The target is a pentapeptide repeat-containing protein from Micrococcales.

Target sequence: MTSAYNGATLRRVDFSRAALASVAGPRLLRLDRCTFAGADLRHATLDGWRFKLCDLTGANLRGASLRGASFAGCDLTGADLRDTDLTDVWFGSVGVRRGATATRLDGVLCDAGVSLELS

Starting minibinder: MIRWLPGADPIEMLLAMIRIAEVEERASDEDRAELDRLVSERYREASAAGDGQGYLRFLREQAERFERRIA

Structure prediction before any mutation:
């Protein structure tokens, strides 16, 4: 892992069904309009990552660390968030005017007693 | 569009894809289009051949090549 890419921005990159289990990437990675649909992110370290308008439908994030990560206007429908570290995670919208896109959390799997709140 | 291909070390592949994305962010529209075409063509060939290692090497080579074009 190299700090040279901390804060890097990826746009329209396709990680669908990617085998990324246990990956630890650069801190503070910014992802704009990327897809992780069906990706295997089990036990990945994604702390501080900023997802904007990303597709994470059906992504397997079981056991991942998402401390301080943010999801703005993302689709997490059916994603598996069990056993994740969600400390300081943020789920919200892109845009505040007409056309705002909220993060979708339909069918997300999470631990008992965990509540995912949109901001 | 940069696409993920299995067969190489996942961390190395992720970093290479990040490097290409960084180049595309800074490149001219013409260079961006050329790089996108080259990566897409190599992806199809490497995917058909199951050649993740070759794809990784290609991404690194193109990143270096196009980095030199950025003034």
């Amino acid at each position: 892992m190299t700090s040279a890419y901390n804060g890097a921005t990826l746009r329209r990159v396709d990680f669908s069904r990617a085998a990324l289990a246990s990956v630890a990437g650069p801190r503070l990675l910014r992802l704009d309009r990327c897809t992780f649909a069906g990706a295997d992110l089990r036990h990945a370290t994604l702390d501080g990552w900023r997802f904007k308008l990303c597709d994470l439908t059906g992504a397997n994030l079981r056991g991942a660390s998402l401390r301080g990560a943010s999801f703005a206007g993302c689709d997490l429908t059916g994603a598996d968030l069990r056993d994740t570290d969600l400390t300081d995670v943020w789920f919200g919208s892109v845009g505040v005017r007409r056309g705002a896109t909220a993060t979708r959390l339909d069918g997300v799997l999470c631990d008992a007693g965990v509540s995912l709140e949109l901001s | 569009m940069i696409r993920w291909l299995p067969g190489a070390d996942p961390i190395e592949m992720l970093l290479a894809m990040i490097r290409i994305a960084e180049v595309e962010e800074r490149a001219s529209d013409e260079d961006r289009a050329e790089l996108d075409r080259l990566v897409s063509e190599r992806y199809r060939e490497a995917s058909a051949a199951g050649d993740g290692q070759g794809y990784l090497r290609f991404l690194r080579e193109q990143a270096e090549r196009f980095e030199r074009r950025i003034a």

All structures and binding outcomes here were computed, and none was measured.

## Variant 1

The binder mutations were tryptophan 4 to tyrosine, isoleucine 11 to lysine and leucine 15 to glutamine. Trp4, in the N-terminal loop, had met the target's Asp14, Phe15, Ala18 and Leu20. On the first helix, Ile11 had grazed target Val23, and Leu15 had touched Thr2 and Tyr5.

For binding, the trio was predicted to be beneficial, and it became the incumbent. The binder resettled, with Tyr4 against target Phe15, Lys11 along Leu20 and Val23, and Gln15 hydrogen-bonded to Ala24's backbone. No single mutation could be credited.

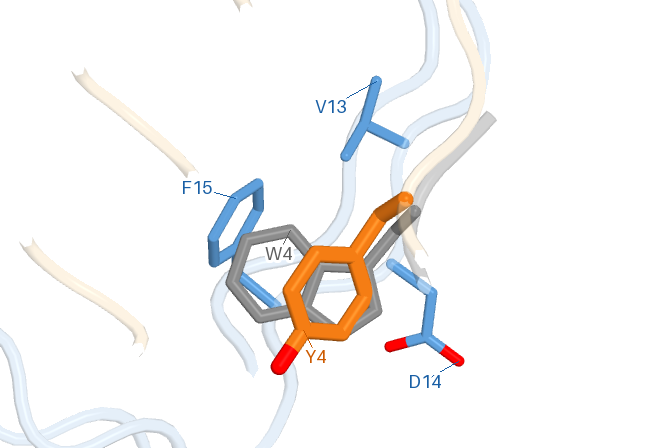
Tryptophan 4 to tyrosine near target Val13, Asp14 and Phe15, with the old side chain gray, the new orange and the target blue. Each close-up shows one of several predicted models, with close polar atoms joined by dashes; the description keeps to bonds found in a majority of the models.

## Variant 2

Isoleucine 2 to methionine came with leucine 14 to proline and isoleucine 18 to asparagine. Ile2 had brushed target Leu10, Arg11 and Val13; Leu14 had rested on Phe15, Leu20 and Val23, and Ile18 on Pro26, Leu29 and Trp49.

Predicted affinity fell sharply, and no reliable placement emerged. Proline probably disturbed the helix, while asparagine suited the hydrophobic patch poorly.

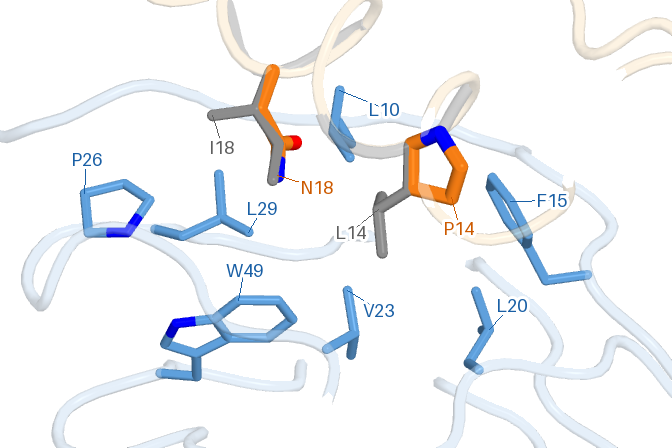
Isoleucine 18 to asparagine and leucine 14 to proline, overlaid on the incumbent's pose near target Phe15, Leu20 and Leu29.

## Variant 3

Lysine 11 to isoleucine accompanied alanine 21 to arginine. Lys11 had lain along target Leu20 and Val23, and Ala21 had skimmed Ala8, Thr9 and Leu10.

The pair greatly destabilized the modelled complex, leaving its geometry uncertain. The starting design had accommodated Ile11, so I would suspect the bulky arginine, without proof.

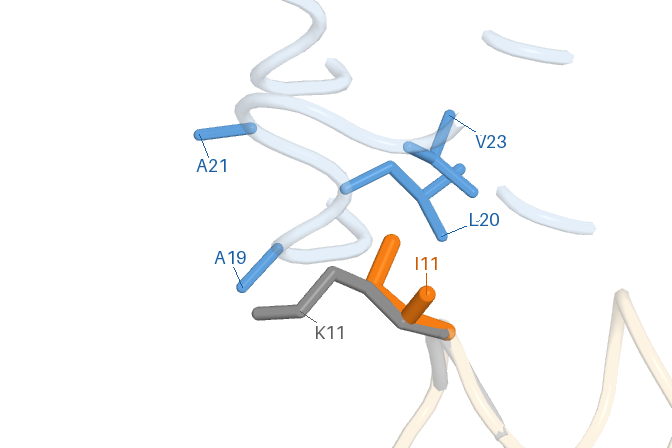
Lysine 11 to isoleucine, overlaid on the incumbent's pose near target Leu20 and Val23.

## Variant 4

This variant combined proline 10 to glutamate, leucine 14 to lysine and methionine 17 to valine. Pro10 had sat lightly by target Ala18 through Leu20, while Leu14 and Met17 shared Phe15, with Met17 also reaching Val13.

The combination was predicted to be highly detrimental, with no dependable docking. Adding charge and shortening methionine may have spoiled the nonpolar cover over target Phe15.

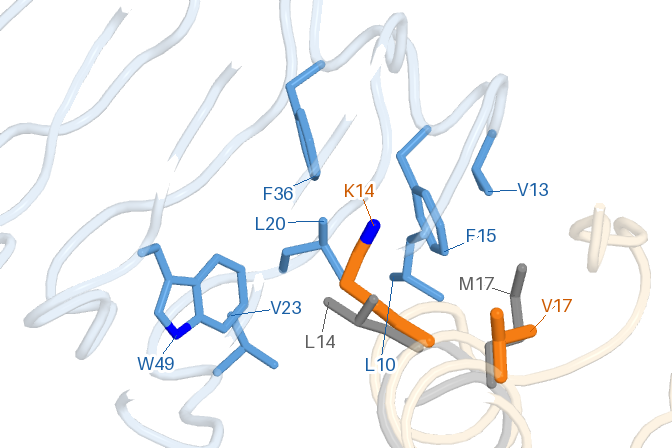
Leucine 14 to lysine and methionine 17 to valine, overlaid on the incumbent's pose near target Val13, Phe15 and Leu20.

## Variant 5

Alanine 21 to valine was tried alone, where the helix passed target Ala8, Thr9 and Leu10.

Expected affinity dropped steeply, and the binder could not be placed with confidence. Alongside the arginine result, this suggested little room beyond a methyl group.

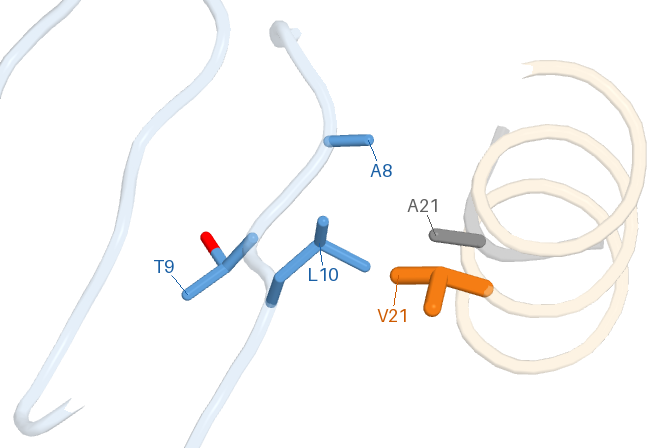
Alanine 21 to valine beside target Ala8, Thr9 and Leu10.

## Variant 6

Lysine 11 to alanine shortened the side chain lying along target Leu20 and Val23.

The predicted complex was severely destabilized and had no trustworthy arrangement. Lysine's long aliphatic stem had probably supplied packing that alanine could not.

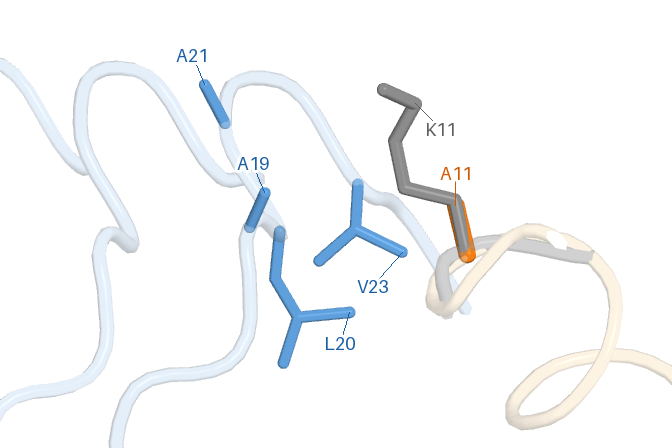
Lysine 11 to alanine, overlaid on the incumbent's pose near target Leu20 and Val23.

## Variant 7

Leucine 14 to phenylalanine enlarged the residue facing target Phe15, Leu20 and Val23.

For predicted binding this was detrimental, though less drastically. The ring kept those partners and reached Trp49, while the binder's Met1 left target Arg11. The extra contact did not explain the decline; perhaps the ring fitted awkwardly.

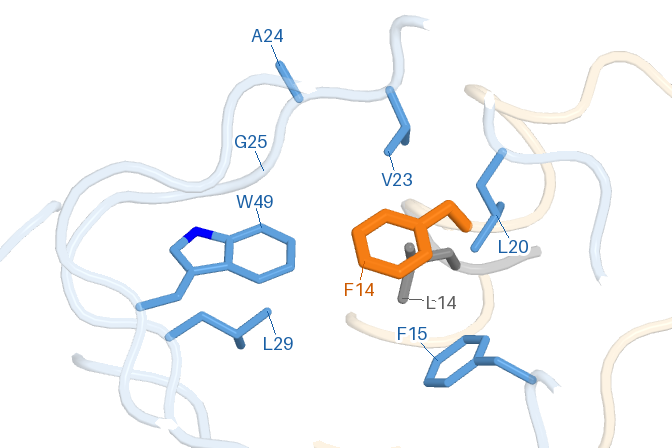
Leucine 14 to phenylalanine among target Phe15, Leu20, Val23 and Trp49.

## Variant 8

Glutamate 22 to methionine changed a helix residue that had touched target Ala8.

Predicted affinity rose substantially, and this became the incumbent. Met22 kept Ala8 and added Tyr5, plausibly because a flexible nonpolar chain suited these neighbors better than a carboxylate. The binder's Ile2 also gained a backbone hydrogen bond to target Arg12.

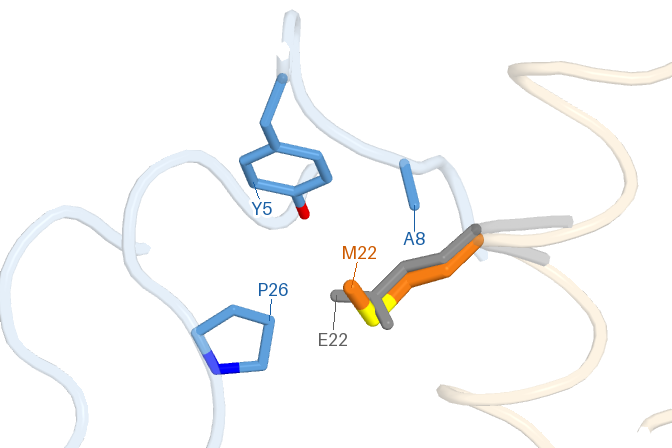
Glutamate 22 to methionine beside target Tyr5, Ala8 and Pro26.

## Variant 9

Leucine 14 to glutamine put an amide where leucine had met target Phe15, Leu20 and Val23.

This strongly destabilized the computed complex. The binder moved, and Gln14 retained only Phe15. Given the phenylalanine result, the site seemed to prefer both leucine's shape and its hydrophobicity.

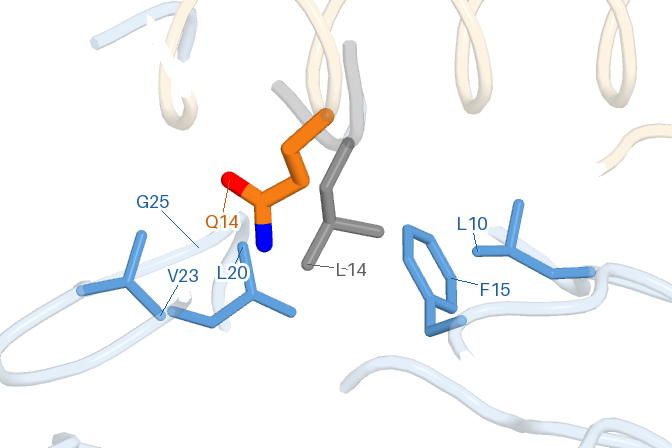
Leucine 14 to glutamine near target Phe15, Leu20 and Val23.

## Variant 10

Methionine 1 to glutamate was paired with lysine 11 to alanine. The binder's Met1 had rested on target Arg12, Val13 and Asp14, and Lys11 on Leu20 and Val23.

The predicted effect on binding was very detrimental. The binder docked differently, with Glu1 just grazing target Ala4 and Ala11 keeping only Leu20. Alanine had already been costly alone, so glutamate's share was unclear.

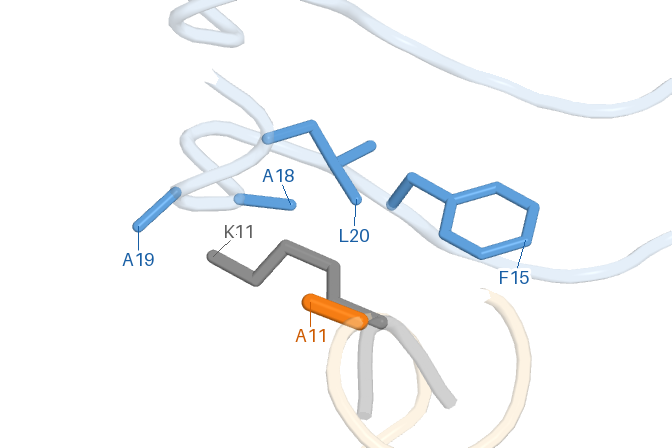
Lysine 11 to alanine near target Phe15 and Leu20, with the old binder overlaid on the new pose.

## Variant 11

Methionine 1 to lysine came with proline 10 to arginine. The binder's Met1 had contacted target Arg12 through Asp14, and Pro10 had touched Phe15 and Ala19.

Modelled affinity fell markedly. Arg10 hydrogen-bonded to the backbone of target Asp14 and Ser16, but Lys1 approached the like-charged Arg11, and the binder's Ile2 lost its backbone bonds to Arg12 and Asp14. Repulsion and lost pairing probably outweighed the gains.

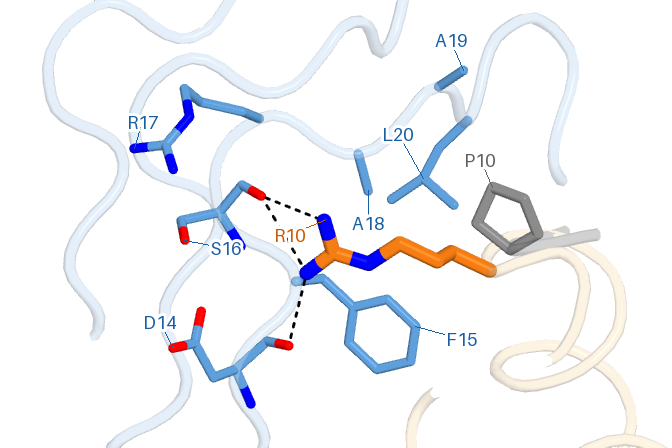
Proline 10 to arginine near target Asp14, Phe15 and Ser16.

## Variant 12

Methionine 13 to glutamate altered another helix residue touching target Phe15.

The predicted complex became much less stable. Glu13 found no lasting partner and the binder shifted, suggesting that charge could not replace nonpolar contact beside that ring.

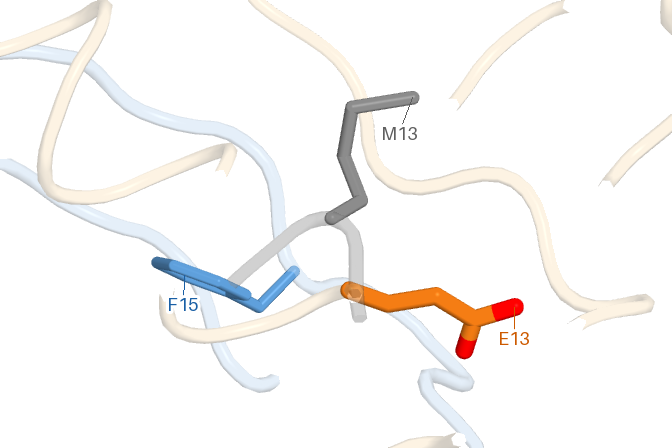
Methionine 13 to glutamate near target Phe15.

## Variant 13

Glutamine 15 to isoleucine accompanied isoleucine 18 to glutamate. Gln15 had hydrogen-bonded to target Ala24's backbone, and Ile18 had sat against Pro26, Leu29 and Trp49.

The pair was predicted to harm binding badly. In an altered pose, Ile15 only brushed target Pro26, while Glu18 bonded to Ala8's backbone but remained beside Pro26 and Leu29. Charge in that greasy patch was a likely cost, though not isolated.

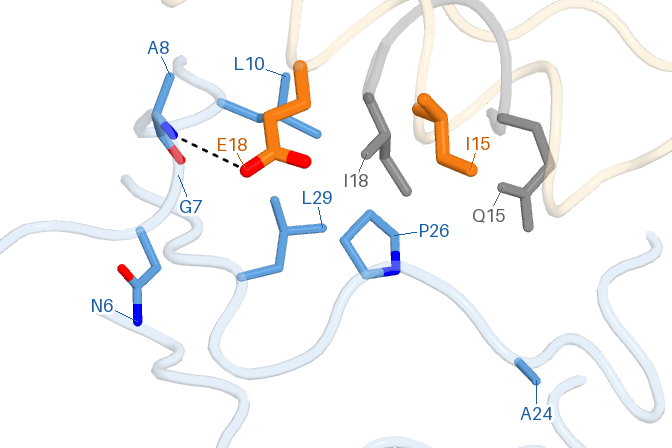
Isoleucine 18 to glutamate and glutamine 15 to isoleucine near target Ala8, Ala24, Pro26 and Leu29.

## Variant 14

Tyrosine 4 to phenylalanine was combined with glutamine 15 to glutamate. Tyr4 had paired with target Asp14's backbone and touched Phe15 and Ala18; Gln15 had bonded to Ala24.

Expected affinity rose, and the variant became the incumbent. As the binder repositioned, Phe4 added target Ala19 and Leu20, Glu15 met target Met1 and Tyr5, and Ile18 gained Tyr5 and Leu10. Broader packing may explain the improvement.

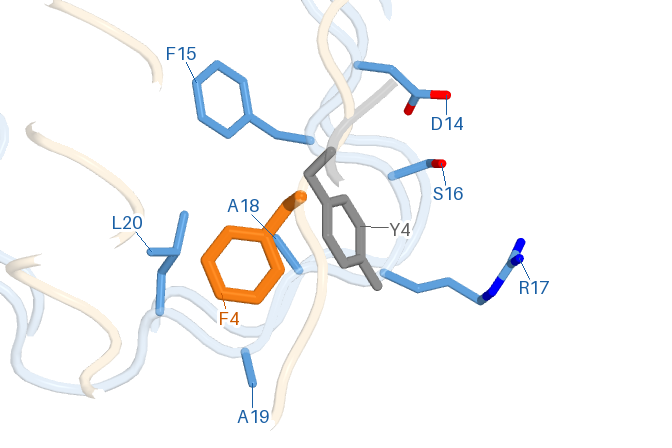
Tyrosine 4 to phenylalanine near target Asp14, Phe15, Ala19 and Leu20.

## Variant 15

Phenylalanine 4 to tyrosine restored the hydroxyl on a ring lying against target Phe15, Ala18, Ala19 and Leu20.

This stabilized the modelled complex and was carried forward. Tyr4 kept the Asp14 backbone bond and added one to Ala19's backbone, presumably through the hydroxyl. The incumbent now differed from variant 8 only by Glu15, pointing to that mutation as the source of the previous gain.

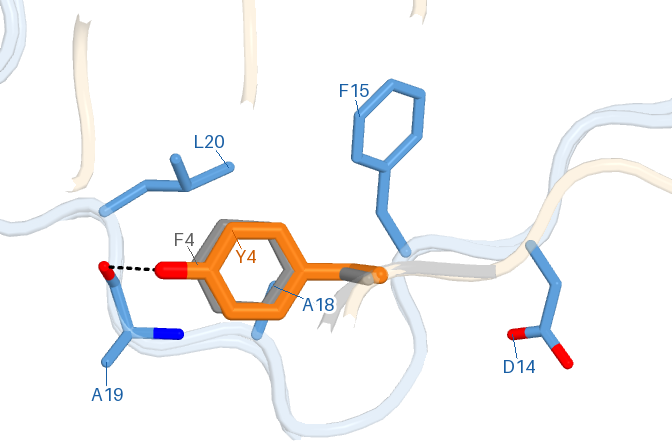
Phenylalanine 4 to tyrosine beside target Asp14, Phe15, Ala19 and Leu20.

## Variant 16

Glutamate 15 to alanine came with arginine 19 to lysine. Both original residues had leaned on target Tyr5.

For binding, the prediction was strongly detrimental. Neither replacement held a consistent contact, the binder slid, and its Tyr4 lost target Ala19 and Leu20. Releasing Tyr5 probably loosened the wider interface.

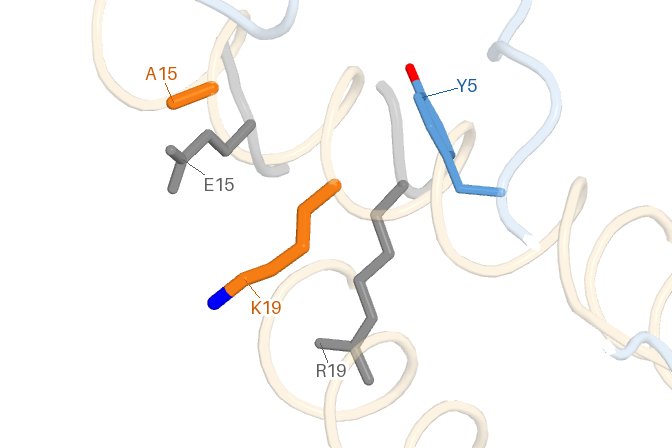
Glutamate 15 to alanine and arginine 19 to lysine near target Tyr5.

## What the target favored

Variant 15 was the best overall, with a confidently modelled interface and far better predicted binding than the start. It carried tryptophan 4 to tyrosine, isoleucine 11 to lysine, leucine 15 to glutamate and glutamate 22 to methionine.

Final minibinder: MIRYLPGADPKEMLEAMIRIAMVEERASDEDRAELDRLVSERYREASAAGDGQGYLRFLREQAERFERRIA

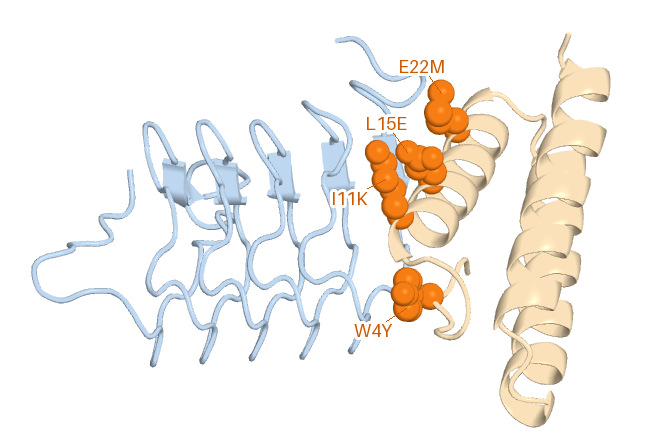
The final complex, with the target pale blue, the binder pale orange and the mutated side chains as orange spheres.

The predictions favored a binder loop whose residues 2 and 4 paired with target Asp14's backbone, with tyrosine at 4 covering Phe15 and bonding to Ala19. On the helix, they favored nonpolar Met13, Leu14 and Met17 around target Phe15, Ile18 against Leu10, Pro26 and Leu29, and a small Ala21. Long side chains suited binder positions 15, 19 and 22 around target Tyr5, with Met22 the clearest single gain. Position 11 preferred lysine to alanine, although it made no prominent final contact. Salt bridges from binder Arg3 to target Asp14 and binder Glu25 to target Arg11 were present but untested.

The predictions argued against polar or charged residues at binder positions 13 and 14, and against extra bulk at 14 or 21. Less certainly, since those mutations came with others, they disfavored polarity at 18 and a charged side chain at 1.